User: How can a nanobody grip a site made mostly of loops, where exposed phenylalanines and glycines lie among charged and polar side chains? The target is a polymer-forming cytoskeletal protein.

Target sequence: MNTIIINGQRFNTSGNNISVTNNQVIVDGKVVQGNLSGIVEVKFEGDLASLKCNGSATVNGNVFGSVNAGGSVDCGDVGKNIDAGGSVTCGFVGGNIDAGGSVRYKK

Starting nanobody: EVQLVESGGGLVKPGGSLRLSCAASGFTFSLYFMFWFRQAPGKEREFVSAINRSGGMLYADSVKGRFTISRDNAKNSLYLQMNSLRAEDTAVYYCVTFDNEGGKNGDYWGQGTLVTVSS

Predicted complex (target, then binder):
């Protein structure tokens, strides 16, 4: 069970593959929230299989696959790659980090 | 040089069990997420299971409750316990990691071990 917090709104999901666009939240390929508007900030509680987000993302947990974000990323360990338009703060990353801003590793 | 060597595959009847092992070398095993993938004849490779550095685990829906991933960092070994095997589990099983030590990027895959589930 993962918790997703989008612009202060909380919902729970059993899915692990998360994609957030400017107007939709997609979990395991299925739209679970639409009609988002404005600047979208996303926080996750729990471990994810993957994360794709058009904006910035904060994950209080680890990601087994890759993280793709249009903005900045703050997360734990990542099994594959991080691709961020902004800065990245993370744990251990098995693959590559491609950041538009700085990269900092958590101790 | 990264090396991943799988073993433990074989022929088993439906409902049976097998335990796969993967011996790893050439990298700091305890730092990396480890993965099992499989490829059935004529199909694309598919994710089976993964284990992170702290022992957190992820499973494909098709194997949840039947397969158990584990690791022994002291032995540089990854395991997959496969119970209640079905014909659709027939595949070559691969041990995988995503290691970029030494400045080389890429997926590292073992040679695979064949699991055949047949009457």

Advisor: Such a surface offers rings to cover and backbone to approach closely, but burying its polar groups without partners is costly. All structures and outcomes here are computed rather than measured, with each effect judged by comparing predicted interfaces. Numbering is sequential along each chain, with no antibody scheme, and each variant is built on and compared with the baseline, the best design so far.

User: What does G56S do in the binder's CDR2?

Advisor: G56S is predicted to be neutral. Glycine only grazes target F64, and serine adds faint contact with target D47 and N62. The hydroxyl seems to fit without finding a firm partner, and the baseline keeps glycine.

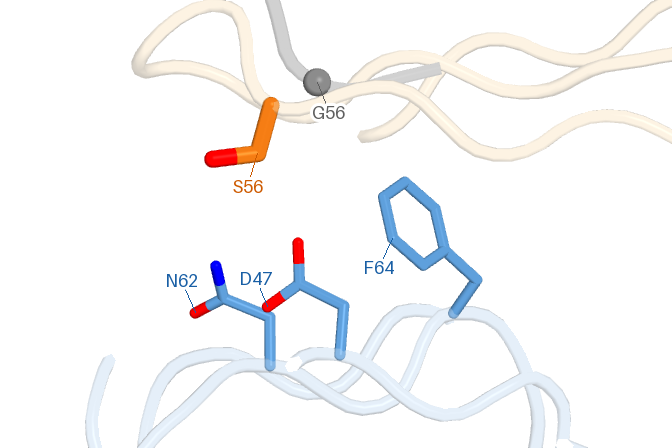
G56S is shown with target D47, N62 and F64, with the old residue gray, the new one orange and the target's residues blue. These views use one predicted model apiece and draw its polar contacts as dashes; only those that persist from model to model count as bonds in the text.

User: And D99L, in CDR3?

Advisor: D99L comes out far ahead in the prediction and joins the baseline. Both aspartate and leucine merely brush target G94, so their contacts do not explain the gain. Removing a charge near the interface, or altering how CDR3 sits, may be responsible.

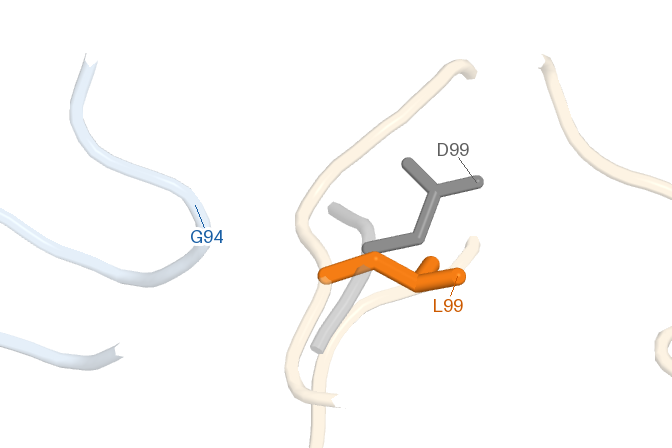
D99L is shown beside target G94.

User: How does L58V fare in CDR2?

Advisor: It is predicted to be very damaging, so leucine stays. Leucine rests against target N16, A49 and F64, whereas valine retains only F64. Valine is also hydrophobic, but apparently too short to span this patch.

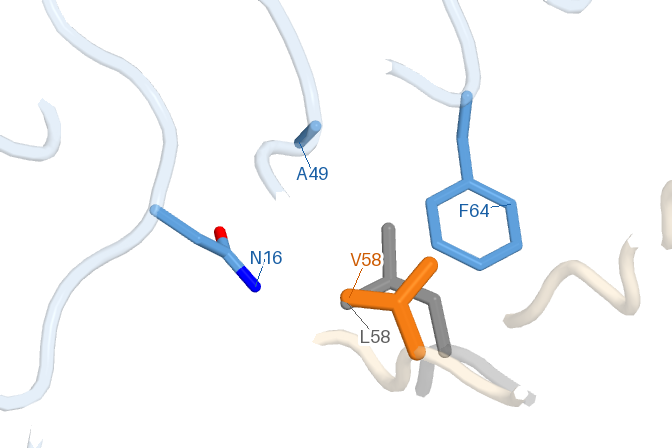
L58V is shown with target N16, A49 and F64.

User: What about M57S, next door?

Advisor: M57S is predicted to be tolerated, with no gain, and is not carried forward. Either side chain only skims target F64, which suggests that methionine's long nonpolar chain contributes little to the interface.

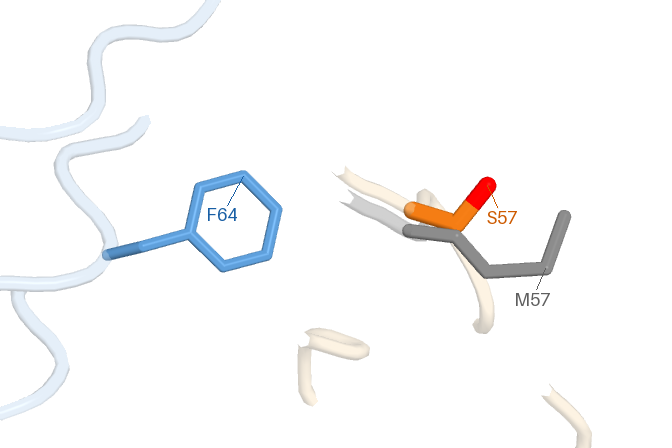
M57S appears beside target F64.

User: What happens with F98G in CDR3?

Advisor: The predicted effect is strongly negative, and the baseline keeps phenylalanine. Its ring lies against target K80, while glycine loses that contact and just grazes target G79 and G94. Lysine's hydrocarbon stem makes a good surface for a ring, and deleting the ring probably leaves a gap.

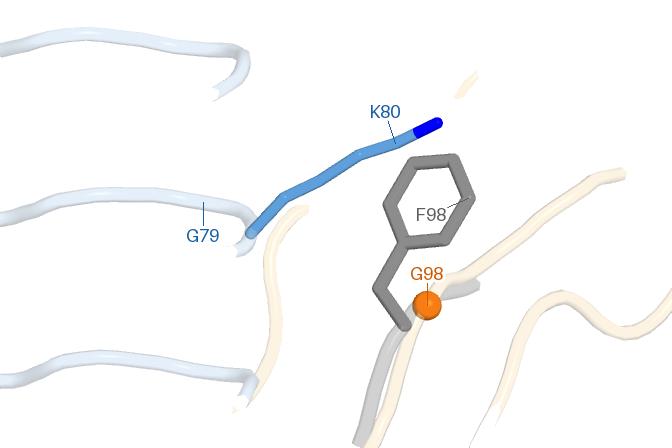
F98G is shown with target G79 and K80.

User: How about L31W in CDR1?

Advisor: This variant comes out level in the prediction, so leucine remains. Both residues lean on target F92. There seems to be room for a large aromatic group here, but no reward for the extra surface.

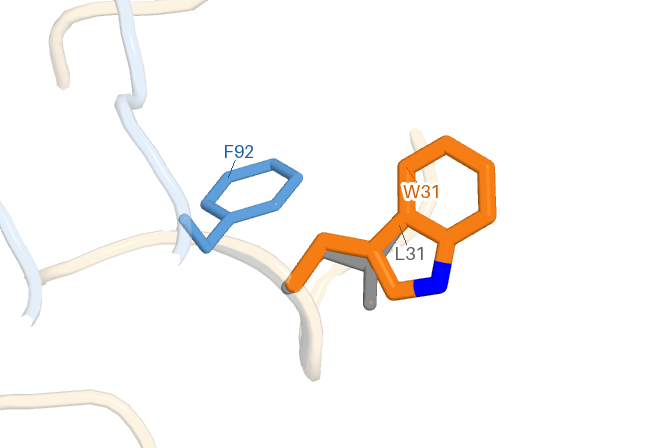
L31W appears with target F92.

User: What does N100Y do in CDR3?

Advisor: N100Y is predicted to destabilize the complex greatly and is dropped. In the baseline, the asparagine's backbone hydrogen-bonds to that of target G94, and the residue also sits against target G95 and hydrogen-bonds to target N96. With tyrosine, the binder cannot be placed reliably. A bulky ring may be incompatible with so close an approach to the target's backbone.

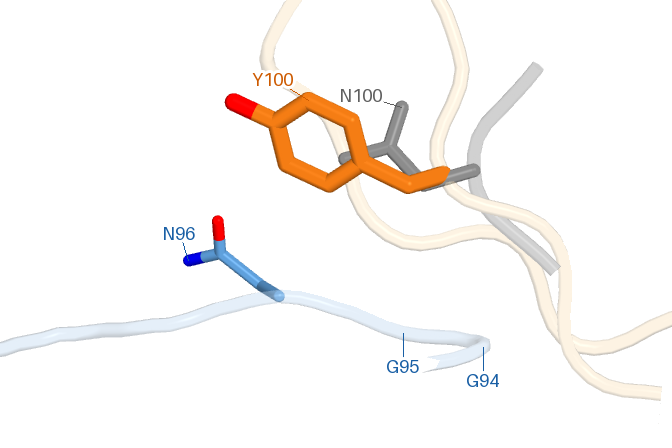
N100Y is shown with target G94, G95 and N96.

User: And L31F/R53L/F98W, with a change in each CDR?

Advisor: The combination comes out far behind in the prediction, leaving the baseline as it is. Beforehand, binder L31 and R53 touch target F92, R53 forms a salt bridge with target D77, and binder F98 covers target K80. The variant has no trustworthy modelled arrangement. Leucine cannot make that salt bridge, a plausible cost, but no single change can be blamed.

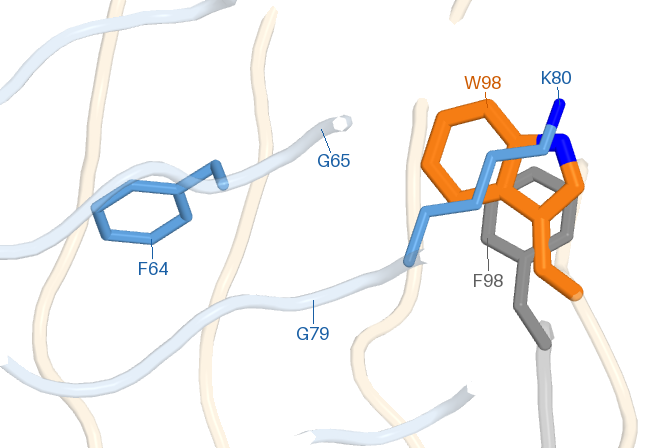
F98W from this variant is shown with target F64, G65, G79 and K80.

User: What about G56Y in CDR2?

Advisor: G56Y is predicted to be deleterious and is not kept. Glycine brushes target F64, and tyrosine, like serine earlier, makes only glancing contact with target D47, N62 and F64. These contacts do not explain the loss, though the larger ring may be harder to accommodate.

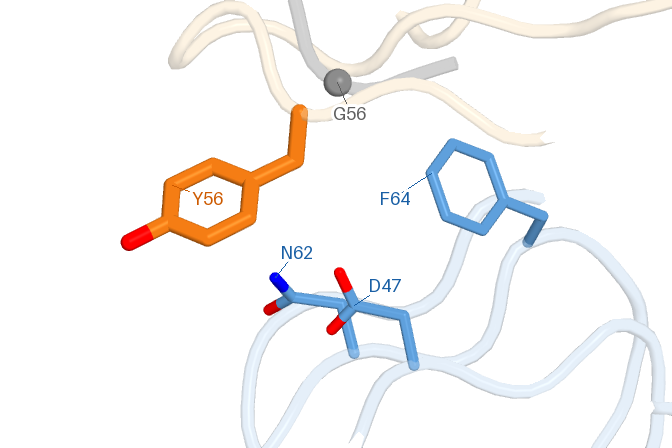
G56Y appears with target D47, N62 and F64.

User: How does Y32R/F33A/A50L fare, across CDR1 and CDR2?

Advisor: It is predicted to be severely damaging, and none of it is retained. In the baseline, binder Y32 meets target F92 and G94, binder F33 spreads over target F64, D77, V78 and G79, and binder A50 abuts target F64. The variant yields no dependable binding geometry. Stripping away aromatic surface while enlarging a closely packed alanine could spoil the fit, but the effects cannot be separated.

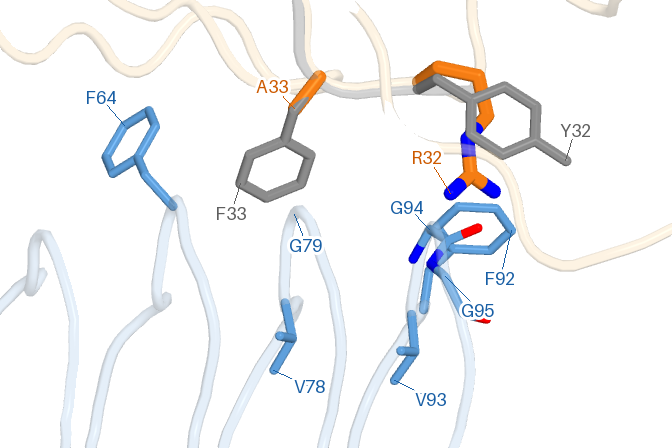
F33A and Y32R are laid onto the earlier design's pose, with target F64, V78, G79, F92, V93, G94 and G95.

User: What does L58F do in CDR2?

Advisor: L58F falls far behind in the prediction, so leucine stays. Leucine's fit against target N16, A49 and F64 gives way to an uncertain placement of the binder. With valine also disfavored, this patch appears to select for length and shape as well as hydrophobicity.

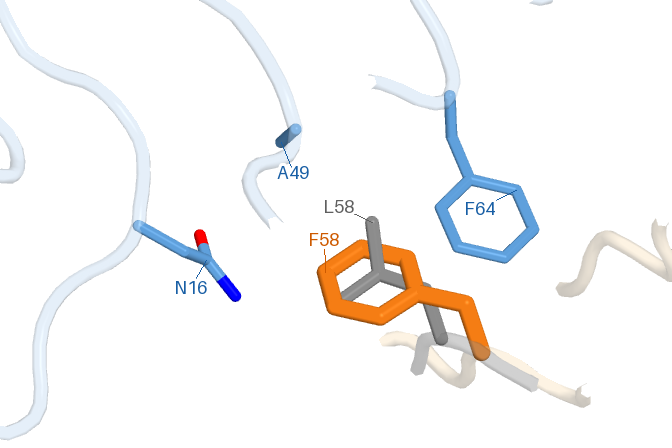
L58F is shown with target N16, A49 and F64.

User: And L31I/Y32N/D107Y, across CDR1 and CDR3?

Advisor: This variant is predicted to be advantageous and becomes the baseline. Binder I31 and N32 keep their predecessors' contact with target F92, although position 32 no longer rests on target G94. Binder D107 gives up a salt bridge with target K80, while Y107 both hydrogen-bonds to that lysine and lies against it. Tyrosine can suit lysine's polar tip and nonpolar stem alike.

Elsewhere, binder F33 gains contact with target F92, and binder F98 with target G95. Binder N52 trades packing against target F64 for a hydrogen bond to target D77. Binder F35 also leaves target F64, and binder N105 loses its hydrogen bond to target N96. The gain belongs to the three changes together.

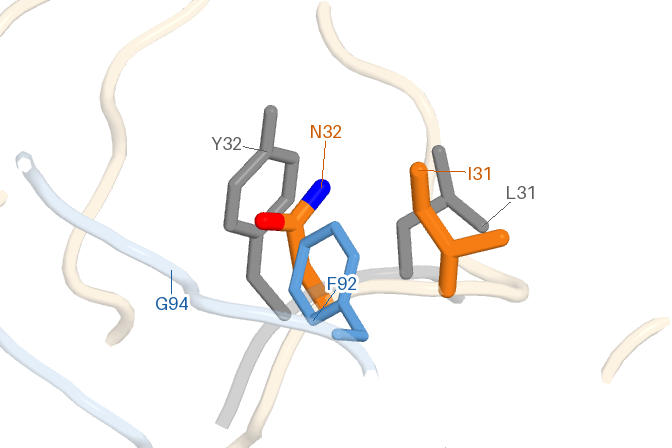
Y32N and L31I are shown with target F92 and G94.

User: What happens with N32K in CDR1?

Advisor: The predicted effect is sharply negative, and asparagine is retained. It sits against target F92, whereas the lysine variant has no reliable docked position. Since both tyrosine and asparagine are accommodated here, positive charge may matter more than size.

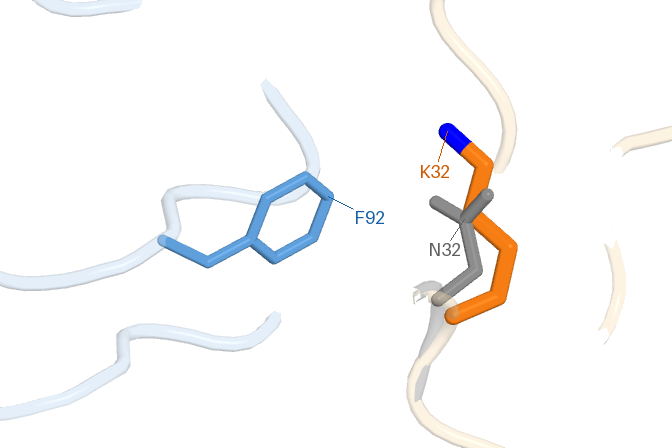
N32K appears beside target F92.

User: What does G56S do in CDR2 on the current baseline?

Advisor: Here G56S is predicted to stabilize the complex, and it is carried forward. Where glycine only skims target F64, serine now hydrogen-bonds to target N62. The same change is neutral in the starting design, so the intervening changes may have positioned CDR2 where that bond can form.

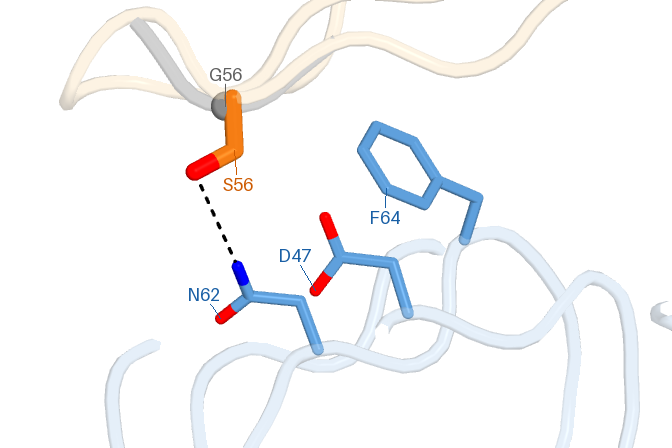
G56S is shown with target D47, N62 and F64.

User: How about N52S/M57L/F98W, across CDR2 and CDR3?

Advisor: This set is predicted to be highly deleterious and is discarded. Binder S52 lies against target F64 but lacks asparagine's hydrogen bond to target D77. Position 57 stays peripheral, with methionine grazing target D47 and F64, and leucine only F64. Binder W98 keeps contact with target K80 but loses target G95.

Binder N32 and F33 also come away from target F92, although binder L58 regains target N16. The lost contacts plausibly outweigh the new ones, but the responsible change is not isolated.

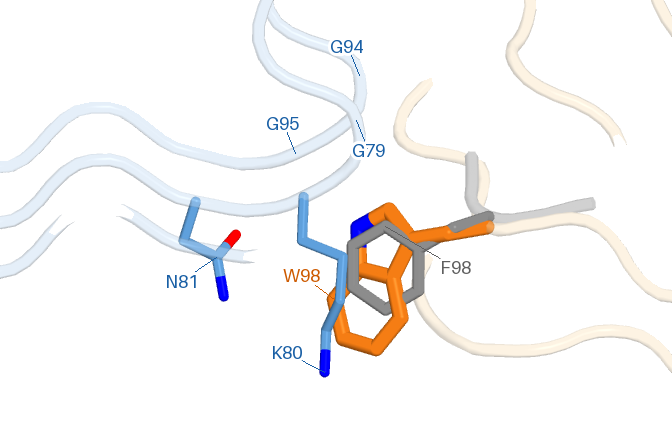
F98W from this variant is shown with target G79, K80, N81, G94 and G95.

User: And F33L in CDR1?

Advisor: F33L comes out far behind in the prediction, so phenylalanine stays. Its ring spans target F64, D77, V78, G79 and F92, and with leucine no convincing complex emerges. A smaller, branched side chain probably cannot replace a flat ring across this surface.

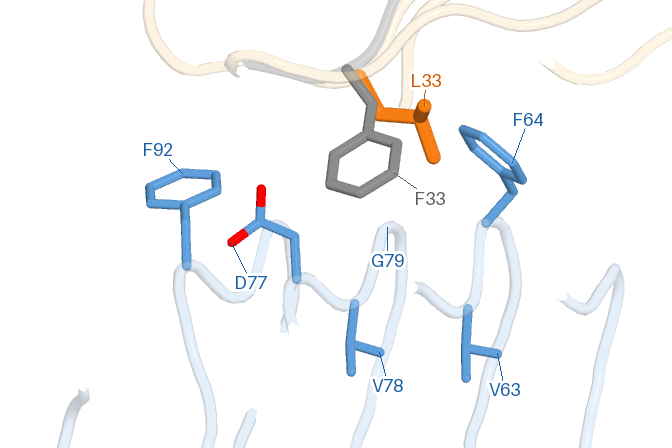
F33L is shown with target V63, F64, D77, V78, G79 and F92.

User: Which design ranks highest overall?

Advisor: The design carrying L31I/Y32N/G56S/D99L/D107Y does. It comes out far ahead of the start in the prediction, with moderate confidence in its modelled interface.

Final sequence: EVQLVESGGGLVKPGGSLRLSCAASGFTFSINFMFWFRQAPGKEREFVSAINRSGSMLYADSVKGRFTISRDNAKNSLYLQMNSLRAEDTAVYYCVTFLNEGGKNGYYWGQGTLVTVSS

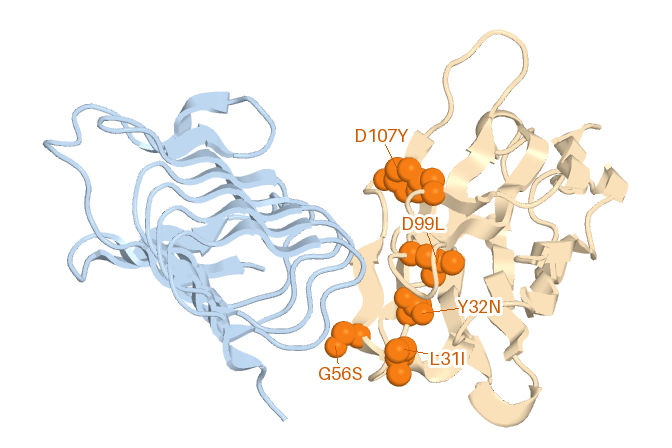
The whole final complex is shown with the target pale blue, the binder pale orange and side chains that differ from the start as orange spheres.

User: What does this target want from a binder?

Advisor: The predictions favor closely fitted hydrophobic side chains: binder F33 between target F64 and F92, L58 against target A49 and F64, and F98 along target K80. They also favor a compact, polar N100 beside target G94 through N96, leucine over aspartate at binder position 99, and serine at 56 when it can reach target N62.

The preferred design meets target D77 with binder N52 and R53, target F64 with binder A50, and target K80 with binder Y107, though none of these is tested alone. Binder positions 31 and 57 appear more permissive.

On the binder, the predictions argue against losing the rings at 33 or 98, valine or phenylalanine at 58, tyrosine at 56 or 100, and lysine at 32. Tryptophan at 98 is suspect, but appears only alongside other changes.